Q: What are the sequences?

A: The target is a DUF3019 domain-containing protein from Pseudoalteromonas xiamenensis: MSFKWIPTKIWVLSLFILPQAKADNTSLSVSDPLFEVQPNICVALREGRPCYTEVTFQWQSPEASSYCIRNTETEQLIGCWENQLKTLIWFEFNETETQSYELINQQSGHTVATAEIQVQWVYTNRQKKRRWRLF

The starting binder is a nanobody: QVQLVESGGGLVQAGGSLRLSCVVSGSIANVKLSGWYRQAPGKQRELVAAILSDGTTDYVDSVKGRFTISKDNAKKTVYLQMNSLKPEDTADYFCNLQFPGPRVYEVWGQGTQVTVSS

The two are predicted to dock like this:
Amino acid sequence: MSFKWIPTKIWVLSLFILPQAKADNTSLSVSDPLFEVQPNICVALREGRPCYTEVTFQWQSPEASSYCIRNTETEQLIGCWENQLKTLIWFEFNETETQSYELINQQSGHTVATAEIQVQWVYTNRQKKRRWRLF
Amino acid sequence: QVQLVESGGGLVQAGGSLRLSCVVSGSIANVKLSGWYRQAPGKQRELVAAILSDGTTDYVDSVKGRFTISKDNAKKTVYLQMNSLKPEDTADYFCNLQFPGPRVYEVWGQGTQVTVSS
């Protein structure tokens, strides 16, 4: 059995001082929105079975902006919100594999952040741990 | 149809308290998240507090320890108890409910005004 954790704290380090593209209306500091999903791991009993969990998406932007959340793999649009600084969104996750979600700025059409919900299994076809004593 | 009506706003001096109520018409059996948002004059709307169907709560940092979200399912009401109010809490306050669906489905109330004078 393997679990993978995505550290949520790394985002703070992106507050470095280097302004980048003017197309983003970047200030003197990094202005990427904070975007996270919790929980970011769905644990199912067996590999290949759908993993069901309820999650919350959250974003916070230093400036009011309009965003959409989209599943990167399926291109499913989760929803769009206009002119909000911070929001919390309930969502039902029901997938057989890890999914990535992108936060898209509606005006530019660019992905400005991503979040991932990992699917992990208690039992996989390859996760039977036996120790070979004669090999 | 689910409709939300907020009440309990008004004028209060700094340091005072108010309790906002959000009365829900229609079924609440499927509500997954109940929240309070606020929009100050000339500002954009922001989350203040949320309570999930399992009782988990979340708050914006500026209100932690002062505001408490709660719900009463028998009365179909979501509350926001606001203590130690500050002038920066002045805003329109909106109730939000979220329901299951293939996309995010949410319902908003029309808002109640809170004004905190110094």

Numbering runs sequentially along each chain rather than by an antibody scheme. All structures and effects here are computed, and none has been confirmed by experiment.

Q: Where does the nanobody sit?

A: Mainly along the target strand from Lys86 to Trp90, which it meets with framework residues, CDR1 and CDR3. CDR3 also runs beside the target's Gln76 to Trp81, while CDR1 and CDR2 reach its Glu54 and Thr56. Each mutant is compared with the parent, meaning the best design so far.

Q: What does Ala50Asp + Leu52Pro do to the binder?

A: Predicted affinity decreases sharply, and the mutant has no reliable pose. In the parent's CDR2, Ala50 grazes target Leu88 and Leu52 rests on target Thr56. Aspartate would put a charge beside a hydrophobic side chain, and proline could distort the loop, so either might be responsible.

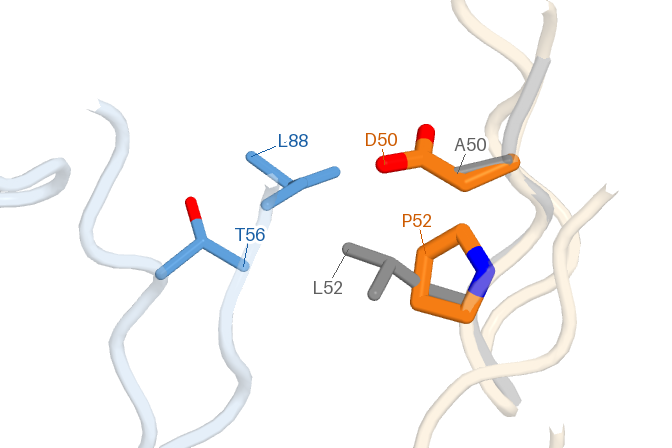
Ala50Asp + Leu52Pro laid onto the parent's pose near target Thr56 and Leu88, with old side chains gray, new ones orange and target residues blue. Each close-up shows one of several predicted models, with close polar atoms joined by dashes; the text follows the consensus of the predictions, so the two can differ.

Q: And Leu33Ile + Pro100Ala?

A: The predicted effect is strongly negative, with no dependable placement. Leu33 in CDR1 lies against target Leu88 and Trp90, and Pro100 in CDR3 also meets Trp90. Isoleucine branches closer to the backbone and alanine lacks proline's rigid ring, so together they may spoil the fit around the tryptophan.

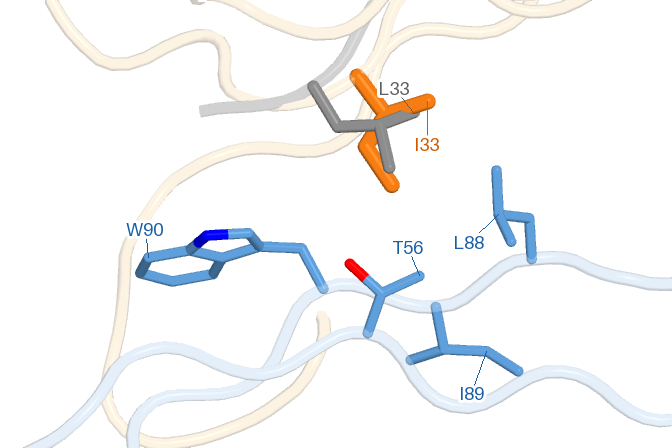
Leu33Ile beside target Thr56, Leu88, Ile89 and Trp90.

Q: What about Phe99Val + Val104Tyr, both in CDR3?

A: Predicted affinity decreases greatly. Phe99 only brushes target Trp90, but Val104 makes a backbone hydrogen bond with target Ile78 and nestles among Ile78, Trp81 and Ile89. Tyrosine may be too large there, and losing Phe99 could alter the loop, though the mutant's pose is too uncertain to tell.

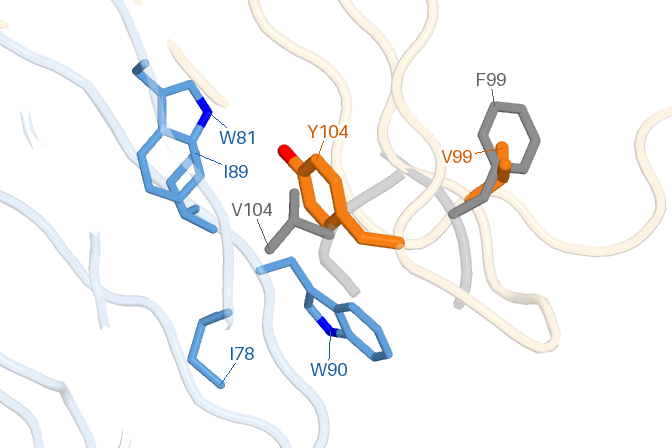
Phe99Val + Val104Tyr laid onto the parent's pose near target Ile78, Trp81, Ile89 and Trp90.

Q: How does Leu33Ser + Leu52Tyr fare?

A: Its predicted effect is very negative, and no clear binding mode emerges. Serine would withdraw much of the nonpolar surface covering target Leu88 and Trp90, while tyrosine could crowd target Thr56.

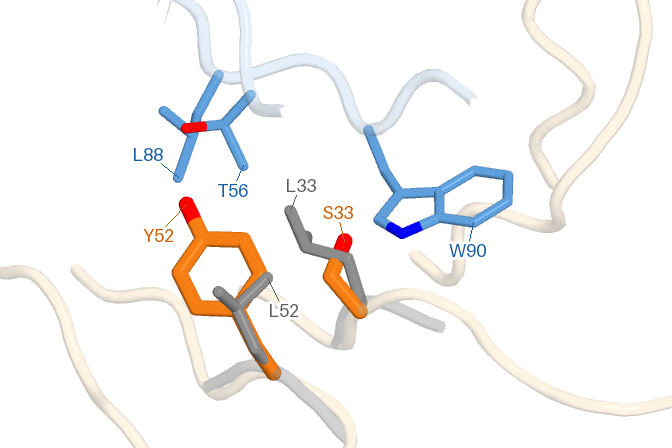
Leu33Ser + Leu52Tyr laid onto the parent's pose near target Thr56, Leu88 and Trp90.

Q: What happens with Leu33Phe + Tyr59Lys?

A: There is a large decrease in predicted affinity, again without a trustworthy pose. Phenylalanine keeps position 33 hydrophobic but may not fit leucine's space against target Leu88 and Trp90. Tyr59 in CDR2 only skims target Lys86, and a lysine there could bring like charges together.

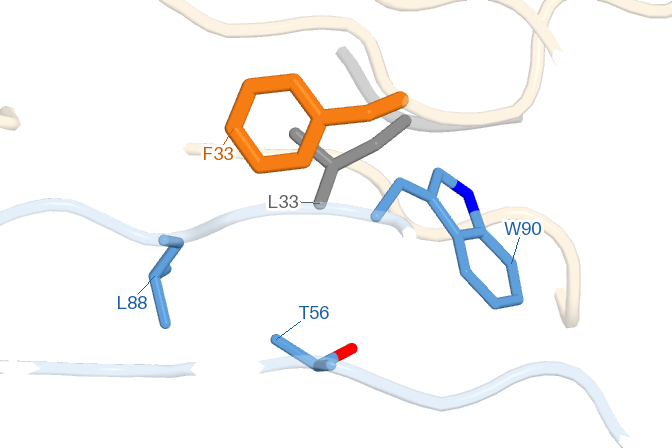
Leu33Phe beside target Thr56, Leu88 and Trp90.

Q: And Lys32Ser + Glu106Met?

A: The predicted effect is heavily negative, and the complex is poorly defined. Lys32 in CDR1 forms a salt bridge with target Glu54 and lies on Trp90, while Glu106 in CDR3 hydrogen bonds to target Trp81. Serine is short and uncharged, and methionine is a poor acceptor, so both polar links would probably go.

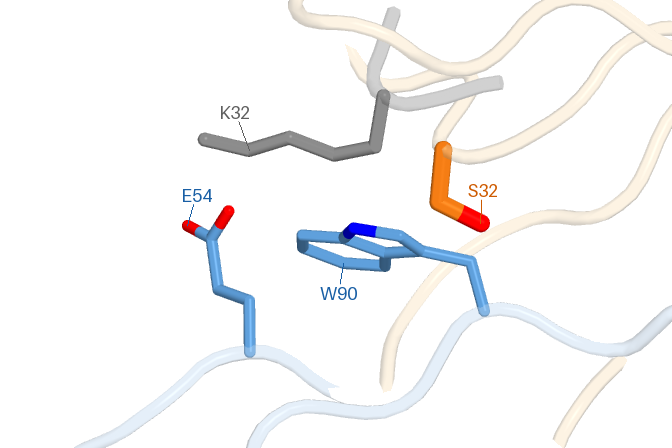
Lys32Ser beside target Glu54 and Trp90.

Q: What does Ile28Thr + Asp58Tyr do?

A: Predicted affinity increases substantially, and this mutant becomes the parent. Position 28 in CDR1 has no lasting target contact with either side chain. In CDR2, Asp58 only grazes the target's Gln58 and Leu88, whereas tyrosine packs against Leu88 and hydrogen bonds to target Thr56. The binder's framework Trp108 also gains contact with target Gln84. A ring covering the leucine is a plausible reason for the gain, although the two replacements are not separated.

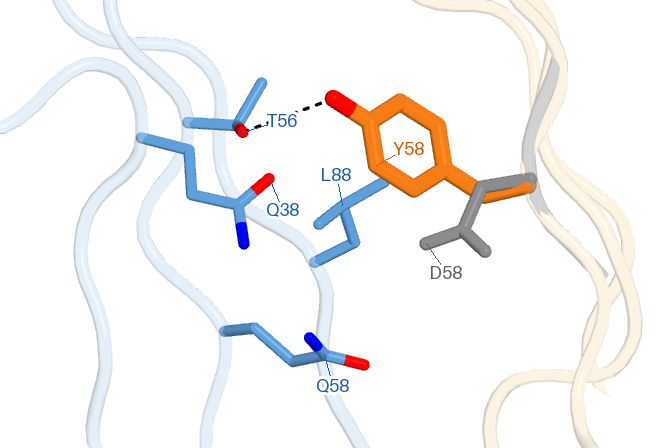
Asp58Tyr beside target Gln38, Thr56, Gln58 and Leu88.

Q: What about Asp54Ser + Tyr58Phe?

A: The predicted effect is positive, so both replacements are carried into the parent. The binder's position 54, in CDR2, makes no stable target contact before or after. Phe58 stays against target Leu88 but gives up the hydrogen bond to Thr56, which suggests that the ring matters more than the hydroxyl. The contacts do not explain the gain itself, and either replacement could contribute.

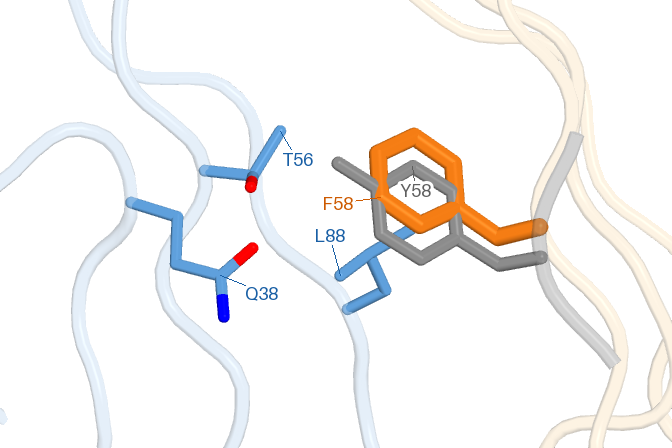
Tyr58Phe beside target Gln38, Thr56 and Leu88.

Q: How does Leu52Ile + Pro102Tyr compare?

A: Predicted affinity decreases markedly. Where leucine sits firmly on target Thr56, isoleucine only skims Thr56 and Trp90. Tyr102 in CDR3 keeps proline's backbone hydrogen bond to target Gln76. In the framework, Gln44 loses a hydrogen bond to target Ser61, and Glu46 loses contact with target Leu85. Looser packing at position 52 may contribute, but it is not isolated.

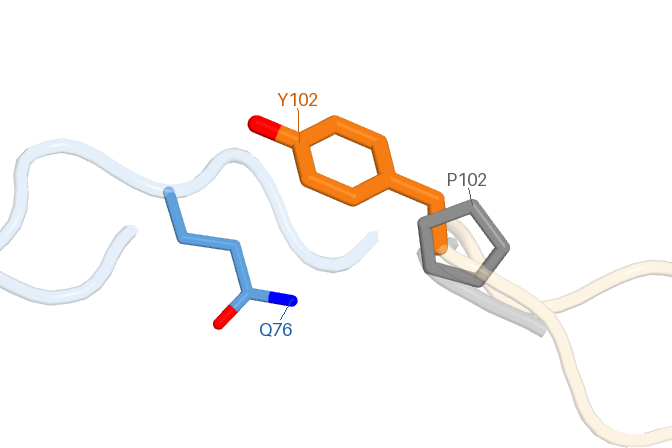
Pro102Tyr beside target Gln76.

Q: And Pro100Met + Arg103Trp?

A: The predicted effect is strongly negative, leaving no credible pose. In the parent's CDR3, Pro100 meets target Trp90 and Arg103 lies along target Leu77. A flexible methionine and a bulky tryptophan might each disturb how the loop spans those surfaces.

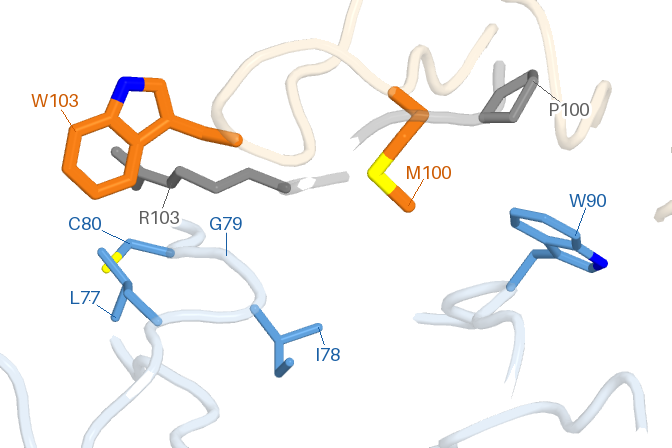
Pro100Met + Arg103Trp beside target Leu77, Ile78, Gly79, Cys80 and Trp90.

Q: What happens with Phe58Asp + Arg103Ile?

A: Predicted affinity decreases by a wide margin. Back as aspartate, the binder's position 58 trades packing on target Leu88 for glancing contacts with the target's Gln58, Lys86 and Leu88. Ile103 meets target Ile78 instead of Leu77. Framework Tyr37 loses its hydrogen bond to the Leu88 backbone, and Gln44 loses contact with target Ser61 and Gln84. This fits a preference for a ring at position 58, though Ile103 may share the cost.

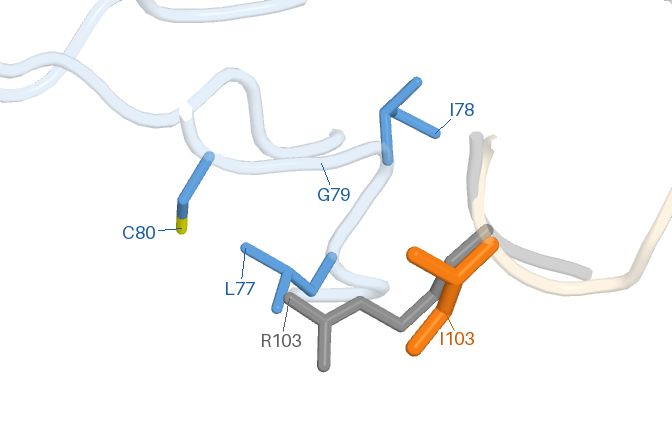
Arg103Ile beside target Leu77, Ile78, Gly79 and Cys80.

Q: What about Pro102Phe + Arg103His?

A: The predicted effect is about neutral, and the parent stays. Phe102 keeps the backbone hydrogen bond to target Gln76 and adds packing against it. His103 exchanges arginine's packing on target Leu77 for a hydrogen bond to that residue's backbone, while the binder's Gln44 loses its bond to target Ser61. Gains and losses may cancel. Since a ring at position 102 is tolerated here, Leu52Ile looks the likelier cause of the earlier loss with Pro102Tyr.

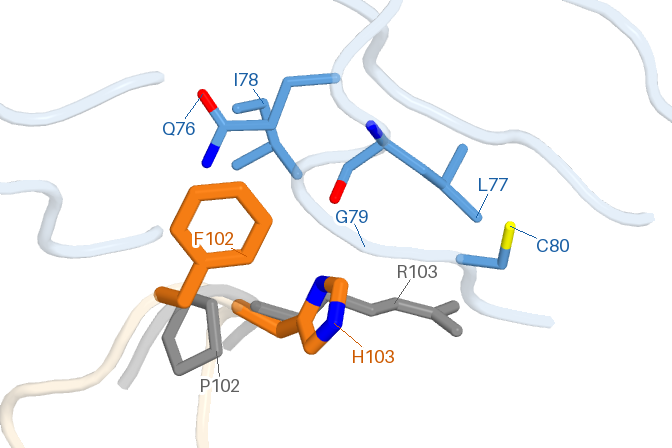
Pro102Phe + Arg103His beside target Gln76, Leu77, Ile78, Gly79 and Cys80.

Q: How does Lys32Asp + Pro100Ser fare?

A: Predicted affinity decreases steeply, and the binder finds no convincing position. Aspartate would face target Glu54 with a like charge where lysine makes a salt bridge. Both original residues also touch target Trp90, which two small polar side chains would probably cover poorly.

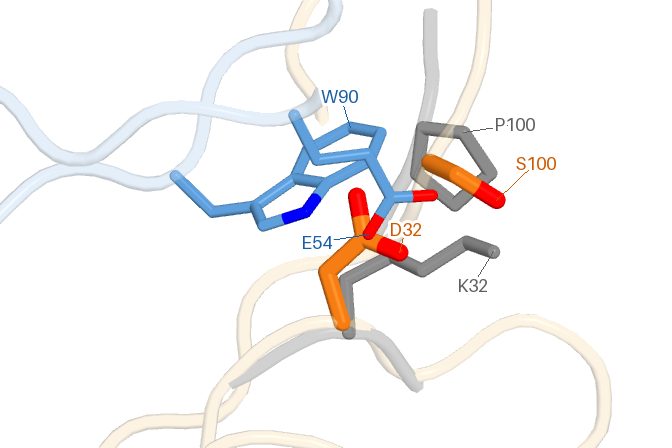
Lys32Asp + Pro100Ser laid onto the parent's pose near target Glu54 and Trp90.

Q: And Leu33Tyr + Pro102Met?

A: The predicted effect is very negative, with an uncertain pose. The parent's position 102 holds target Gln76 through its backbone, which methionine could also do, so suspicion falls on tyrosine against target Leu88 and Trp90. Smaller, larger and differently branched residues at position 33 all accompany large losses, hinting that leucine's shape matters, though each comes with a second replacement.

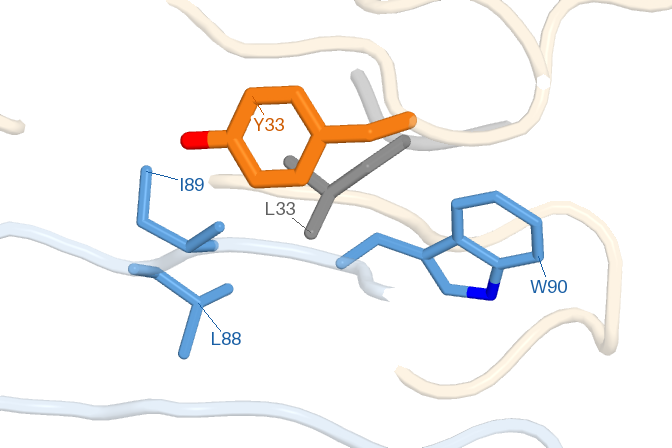
Leu33Tyr beside target Leu88, Ile89 and Trp90.

Q: What does Leu52Ala + Phe58Lys do?

A: It brings a large decrease in predicted affinity and no well-defined complex. Alanine is probably too short to reach target Thr56, and lysine puts a flexible, charged chain where a ring covers target Leu88. Both CDR2 packing contacts may suffer at once.

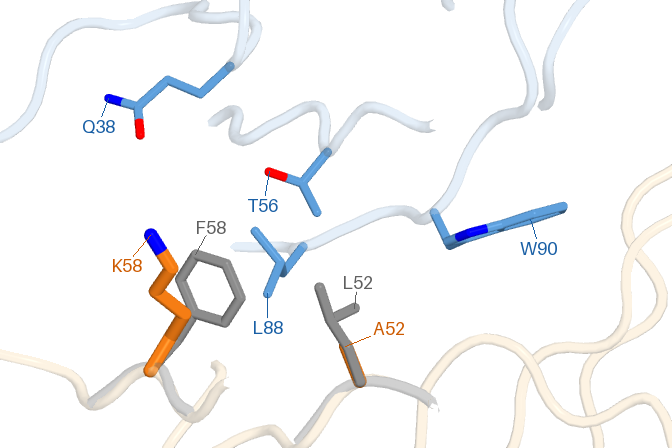
Leu52Ala + Phe58Lys laid onto the parent's pose near target Gln38, Thr56, Leu88 and Trp90.

Q: Which design is best overall?

A: The one carrying Ile28Thr + Asp54Ser + Asp58Phe, whose interface is confidently modelled and whose predicted affinity is far above that of the start.

Its sequence is: QVQLVESGGGLVQAGGSLRLSCVVSGSTANVKLSGWYRQAPGKQRELVAAILSSGTTFYVDSVKGRFTISKDNAKKTVYLQMNSLKPEDTADYFCNLQFPGPRVYEVWGQGTQVTVSS

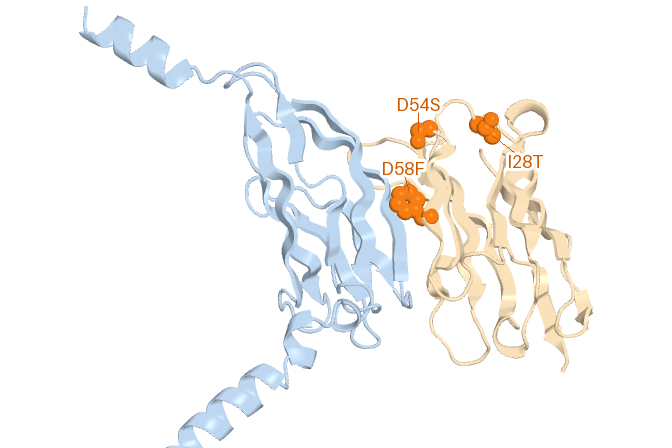
The whole final complex, with the target pale blue, the binder pale orange and side chains that differ from the start as orange spheres.

Q: What does this target want from a binder?

A: The predictions favor close nonpolar cover over the target's Leu88 and Trp90. On the binder, that means leucine at 33, proline at 100 and an aromatic ring at 58, with phenylalanine in the best design. They also favor lysine at 32 for target Glu54, leucine at 52 for Thr56, a compact valine at 104 among Ile78, Trp81 and Ile89, and a hydrogen bond acceptor at 106 for Trp81.

The binder's Tyr37, Arg45, Leu47 and Gln98 hydrogen bond to the target's backbone between Asn83 and Trp90. They look worth keeping, though no mutant replaces them. Positions 102 and 103 allow some variation, at least as phenylalanine and histidine together.

The predictions argue against charged side chains at 50 or 58 beside target Leu88, an acid facing Glu54, extra bulk at 104, and changes of size or shape at 33, 52 or 100. Because every mutant carries two replacements, each of these single-position preferences remains an inference.